Client: The target is a bacterial ferredoxin: MADKNDKVAENIDGVWYVDNNCISCGLCISEAPEVFKTNDEDKAYVFHQVPADDPEAKSAMDSCPVEAIGNDG

The starting minibinder is: GKFMKLSDKEVRKFIKKTAKRFVAYLDKLKDDDDAEDAYKKAAKKFVRVMKPLLEKAMGADKVKKMENGDPDEIYDTLKDFAS

Computed backbone of the complex, before any changes:
């Protein structure tokens, strides 16, 4: 489960976020390019909020091998 | 997707970096006696979701070995690749 108390700093406010466990695999950006992009440290972050039930964002969350993506933010 | 544009060399460099970070994540789980299930699940999931890029980076034979192996086989293979 992602840690909303350890968010990547660039995340905008909203239900979706990436925590610092991100391993920079790029899967979330590939699956939900309208939601996620990378910062200067190659960490993913949310730059555009979508509803909590958005199918691409949920797919990105479910695919993350380190469970760094949350929607309880 | 985005990764279909990268050369094999660029994919190998990317996967080396990603695998290094993932091994560090697995090390944290190995240090926690209560995290054995999380360790196993993360290792198998990484191989499953990263398979096309892992095959490009290290070859189908190594990926097949990781798919058929236990989580420690996955850890060792990724650690050796990233070293």
């Amino acid at each position: 489960m992602a840690d909303k108390n350890d968010k990547v700093a660039e995340n905008i406010d909203g239900v979706w976020y990436v925590d610092n466990n991100c391993i920079s695999c790029g899967l979330c950006i590939s699956e939900a390019p309208e939601v996620f992009k990378t910062n200067d440290e190659d960490k993913a972050y949310v730059f555009h909020q979508v509803p909590a039930d958005d199918p691409e964002a949920k797919s990105a969350m479910d695919s993350c091998p380190v469970e760094a993506i949350g929607n309880d933010g | 997707g985005k990764f279909m544009k990268l050369s094999d060399k660029e994919v190998r460099k990317f996967i080396k970096k990603t695998a290094k970070r993932f091994v560090a994540y697995l090390d944290k789980l190995k240090d926690d006696d209560d995290a054995e299930d999380a360790y196993k699940k993360a290792a198998k999931k990484f191989v499953r979701v990263m398979k096309p890029l892992l095959e490009k980076a290290m070859g189908a034979d190594k990926v097949k070995k990781m798919e058929n192996g236990d989580p420690d086989e996955i850890y060792d293979t990724l650690k050796d690749f990233a070293s």

Consultant: All structures and binding effects discussed here are predicted, not measured.

Client: Binder F14, in helix 1, rests against target S24 and C25. Should the F14H mutant bind worse than the starting design?

Consultant: No, it is predicted to bind better, and it becomes the reference, the best design so far. Histidine stays against target C25 and adds a hydrogen bond to its backbone, although binder K45 stops packing against target C64. A ring with polar nitrogens probably suits the exposed backbone of this target loop.

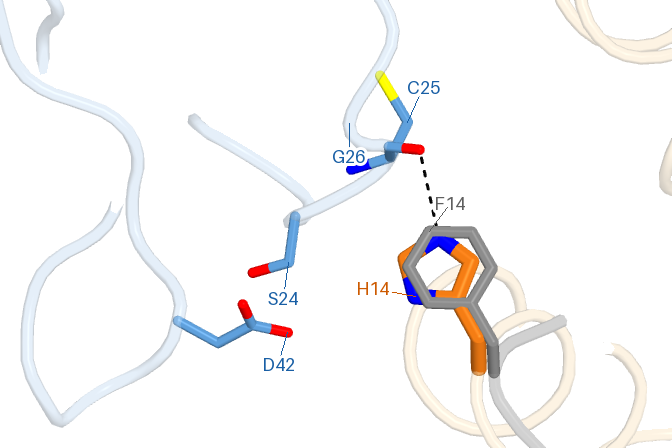
F14H beside target S24, C25, G26 and D42, with the old side chain gray, the new one orange and target residues blue. Each close-up shows one of several predicted models, with close polar atoms joined by dashes; the text counts only contacts that most of the models share.

Client: Binder Y75, in helix 4, has no lasting contact with the target. Does Y75H improve affinity?

Consultant: No, predicted affinity is steady, so the reference stands. Histidine makes no lasting contact either, which likely explains it, though binder H14 gains a hydrogen bond to the backbone of target S24.

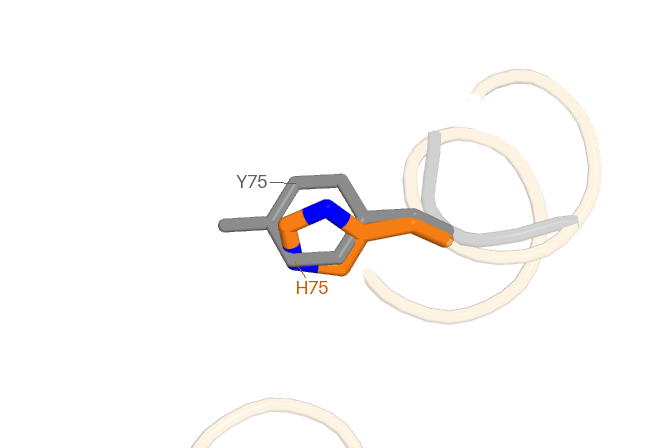
Y75H, with no target residue near enough to draw.

Client: Binder M50, in helix 2, lies against target C25 and L27. Tell me plainly whether M50W helps or harms.

Consultant: It harms predicted binding. Tryptophan keeps C25 but loses L27. Elsewhere, binder K17 loses its salt bridge to target D42, binder R21 its hydrogen bond to target E41, and binder Y25 its packing on target N21. The rigid, bulky ring may shift the binder where flexible methionine fits easily.

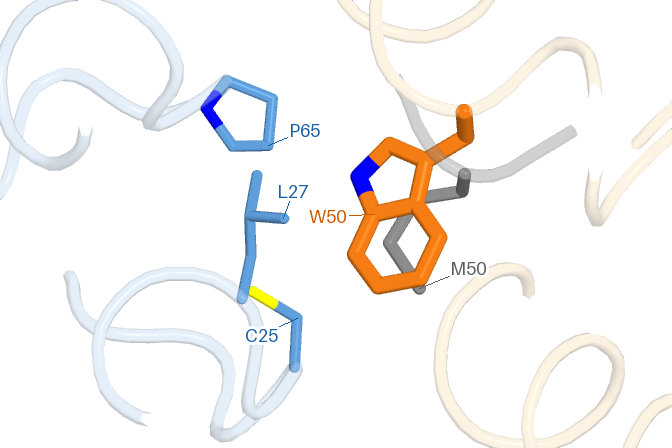
M50W with target C25, L27 and P65.

Client: Binder F3, in a loop, covers target G26. What affinity change is expected for F3L?

Consultant: None to speak of, so F3 stays. Leucine covers G26 too, suggesting that this contact needs no aromatic ring.

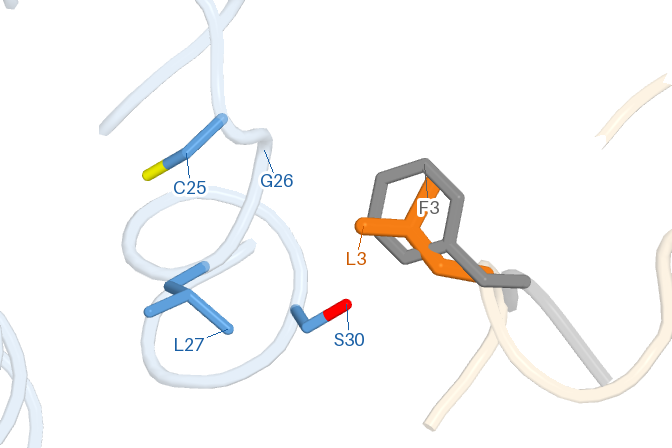
F3L with target C25, G26, L27 and S30.

Client: Binder Y25, in helix 1, leans on target N21 and V66. Should Y25F bind worse than the reference?

Consultant: No, it is predicted to bind about the same, and Y25 stays. Phenylalanine preserves both contacts, so the hydroxyl appears dispensable.

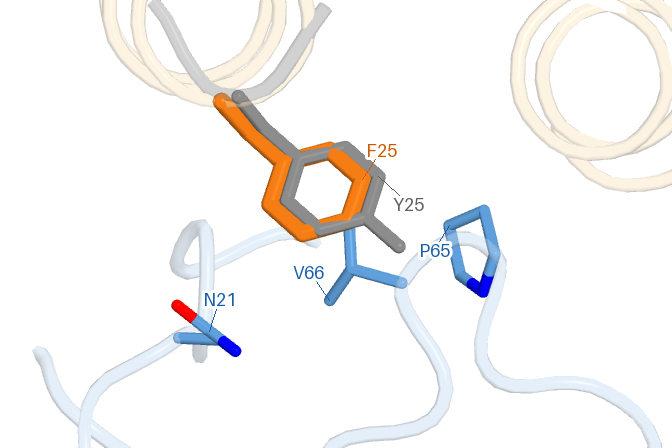
Y25F with target N21, P65 and V66.

Client: Binder K45, in helix 2, hydrogen-bonds to the backbone of target D62 and C64 and lies along S63 and P65. Does K45I improve affinity?

Consultant: No, predicted affinity drops sharply. The mutant cannot be placed reliably on the target, so its contacts are unknown. A likely cause is that isoleucine lacks both lysine's reach and the amino group that donates those hydrogen bonds.

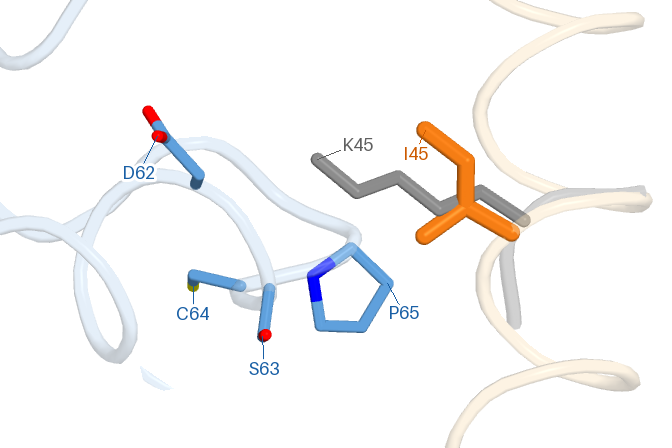
K45I with target D62, S63, C64 and P65.

Client: Does K45Q, replacing that same backbone-bonding lysine, help or harm?

Consultant: It harms predicted binding greatly. Glutamine touches target P65 and bonds to the backbone of D62 and S63, but no longer to C64. Hydrogen bonding alone seems insufficient; lysine's length and positive charge may both matter.

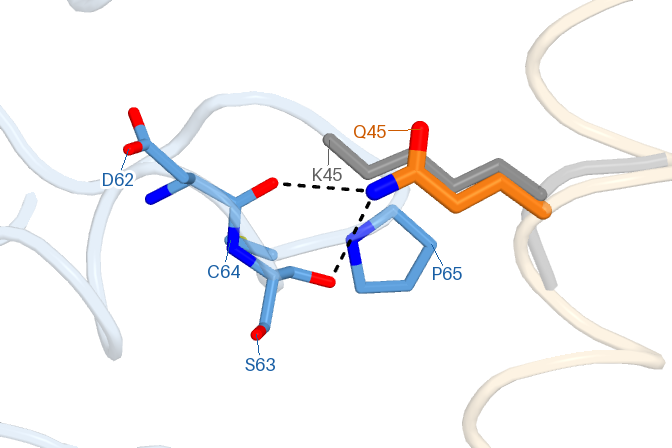
K45Q with target D62, S63, C64 and P65.

Client: Back to binder Y25 and its contacts with target N21 and V66. What affinity change is expected for Y25L?

Consultant: A large decrease, with no dependable model of the bound mutant. Since phenylalanine is tolerated here, the site probably needs a broad, flat ring, which branched leucine cannot supply despite being hydrophobic.

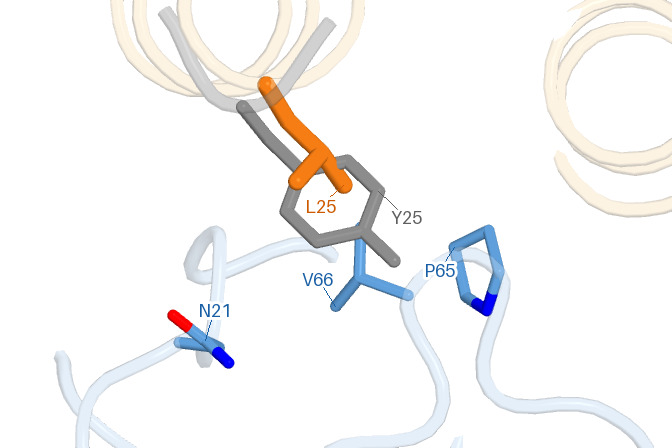
Y25L with target N21, P65 and V66.

Client: Binder V49, in helix 2, sits against target L27 and P65. Should V49Y bind worse than the reference?

Consultant: No, the prediction is about the same, so V49 stays. Tyrosine keeps L27 and trades P65 for target S63, while binder H14 gains a hydrogen bond to the backbone of target S24. The gains and the loss may cancel out.

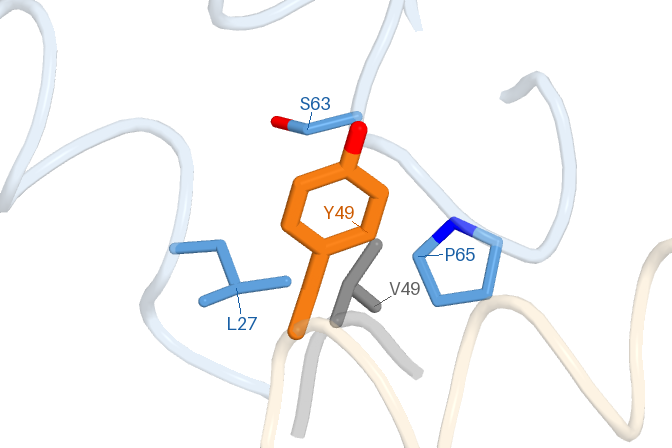
V49Y with target L27, S63 and P65.

Client: Binder G1, at the tip of the opening loop, makes no stable target contact. Does G1Y improve affinity?

Consultant: No, computed affinity holds steady, and the change is not kept. Tyrosine lies against target G26, L27 and S30 and hydrogen-bonds to the backbone of C25, while its own backbone bonds to S30. These contacts don't explain the flat result, though pinning down a loose chain end may carry a cost.

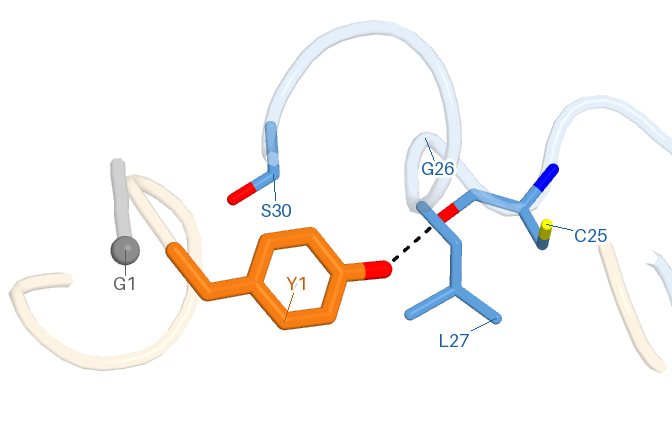
G1Y with target C25, G26, L27 and S30.

Client: Binder R21, in helix 1, rests on target I23 and hydrogen-bonds to S24 and the backbone of E41, near the like charge of target K43. Does R21G help or harm?

Consultant: It harms modelled binding. Glycine only grazes I23, and binder Y25 loses target N21. New links appear, a salt bridge from binder K2 to target D42 and a hydrogen bond from binder H14 to the target S24 backbone. Arginine's contacts apparently outweigh these and any repulsion from K43, and glycine may also loosen the helix.

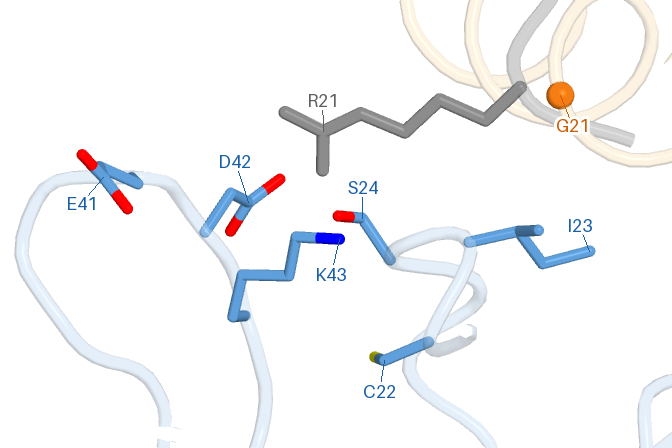
R21G with target C22, I23, S24, E41, D42 and K43.

Client: Binder H14 touches target C25 and bonds to its backbone. What affinity change is expected for H14L?

Consultant: A decrease. Leucine merely brushes target S24 and C25, although binder F3 picks up target L27. Losing both the hydrogen bond and the ring's close fit is the likely cause.

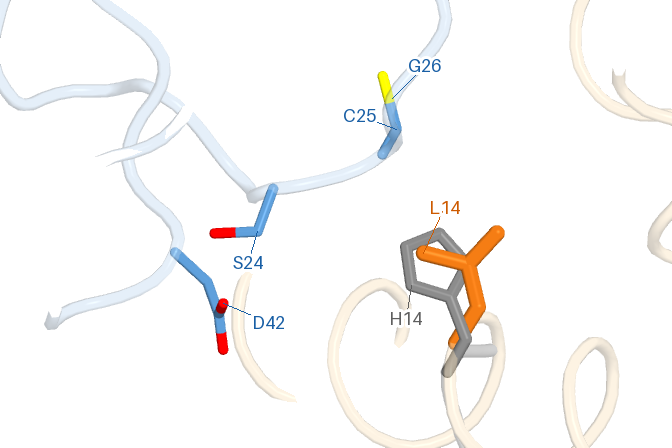
H14L with target S24, C25, G26 and D42.

Client: Returning to binder K45, bonded to the backbone of target D62 and C64, should K45E bind worse than the reference?

Consultant: Yes, it is predicted to be worse. Glutamate retains only the contact with target P65, and its carboxylate cannot donate hydrogen bonds to backbone carbonyls, which probably accounts for the loss. The contacts don't explain why it suffers less than glutamine or isoleucine.

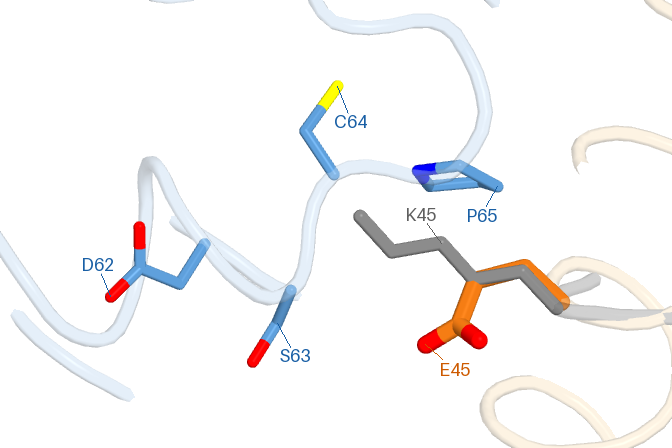
K45E with target D62, S63, C64 and P65.

Client: Binder F22, in helix 1, presses against target I23 and V66. Does F22L improve affinity?

Consultant: Yes, predicted affinity improves, and this mutant, carrying F14H and F22L, becomes the reference. Leucine keeps I23 and gives up V66. A smaller side chain might settle more comfortably, but the contacts alone don't account for the gain.

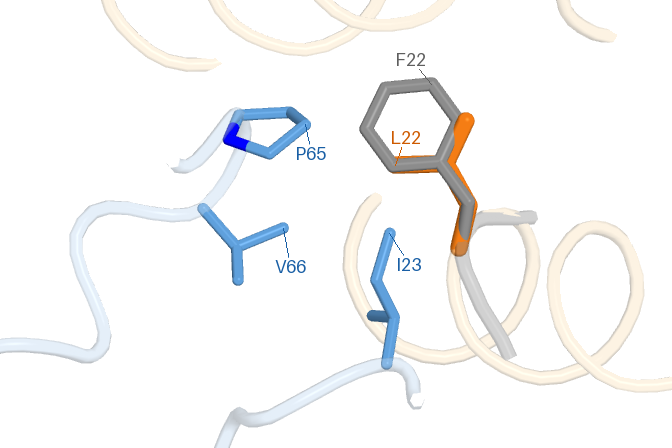
F22L with target I23, P65 and V66.

Client: Binder H14 still lies against target C25 and bonds to its backbone. Does H14D help or harm?

Consultant: It harms predicted binding severely. Aspartate holds no lasting target contact. It is shorter and cannot donate a hydrogen bond from its charged side chain, and nearby target D42 may repel it.

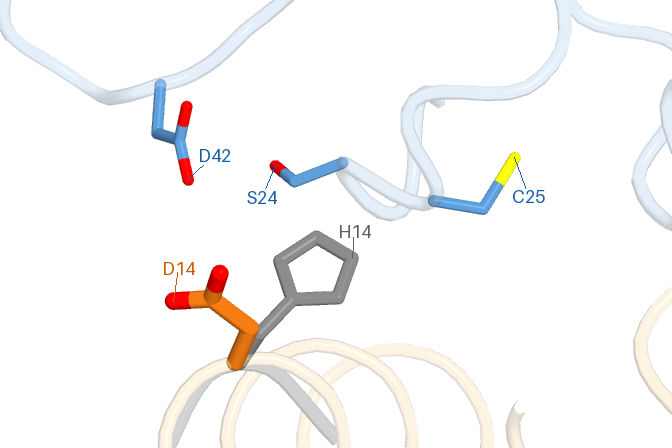
H14D with target S24, C25 and D42.

Client: Binder G1 still has no stable partner on the target. What affinity change is expected for G1S?

Consultant: An increase, so this mutant becomes the reference. Serine only skims target S30, too little to explain the gain. It may make the chain end less floppy without tyrosine's bulk, but that is conjecture.

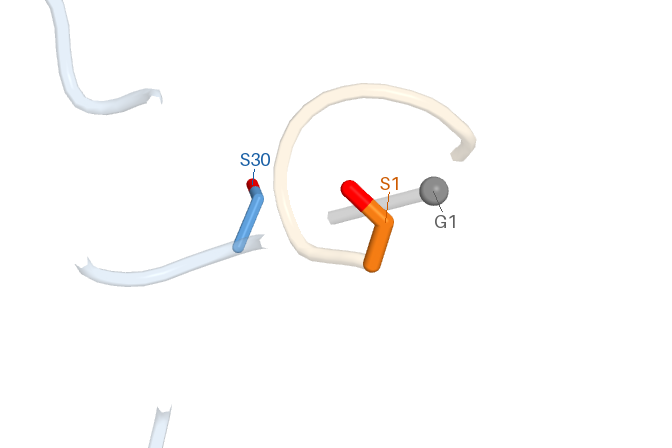
G1S with target S30.

Client: Which design is best overall?

Consultant: The one combining G1S, F14H and F22L. It is predicted to bind far better than the start, with a confidently modelled interface: SKFMKLSDKEVRKHIKKTAKRLVAYLDKLKDDDDAEDAYKKAAKKFVRVMKPLLEKAMGADKVKKMENGDPDEIYDTLKDFAS

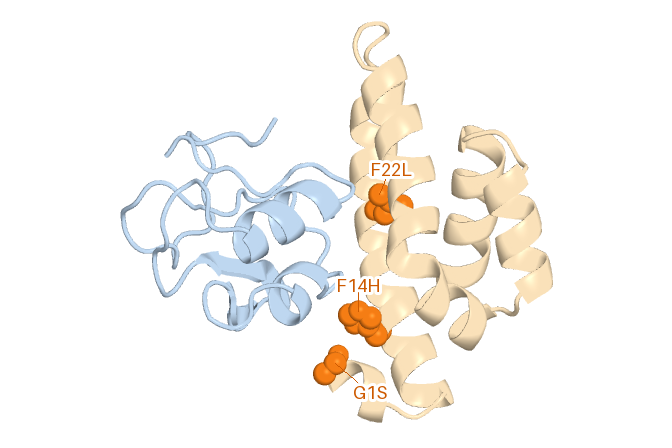
The final complex, with the target pale blue, the binder pale orange and the side chains changed by G1S, F14H and F22L as orange spheres.

Client: What does this target want from a binder?

Consultant: The predictions favor two helices laid against the target loops at N21 to G26 and C64 to V66. Binder L22, F46, V49 and M50 supply hydrophobic cover for target I23, C25, L27 and P65, with leucine preferred to phenylalanine at 22. Binder position 25 needs an aromatic ring, tyrosine or phenylalanine.

Around that patch, they favor side chains that hydrogen-bond to the target's backbone: histidine at binder position 14, arginine at 21 and especially lysine at 45. Binder K17, T18 and K28 add polar contacts, though no mutant tests them. Serine is favored at position 1, while 3, 49 and 75 tolerate the changes tried.

The predictions argue against replacing binder K45, and against leucine or aspartate at 14, glycine at 21, leucine at 25 and tryptophan at 50.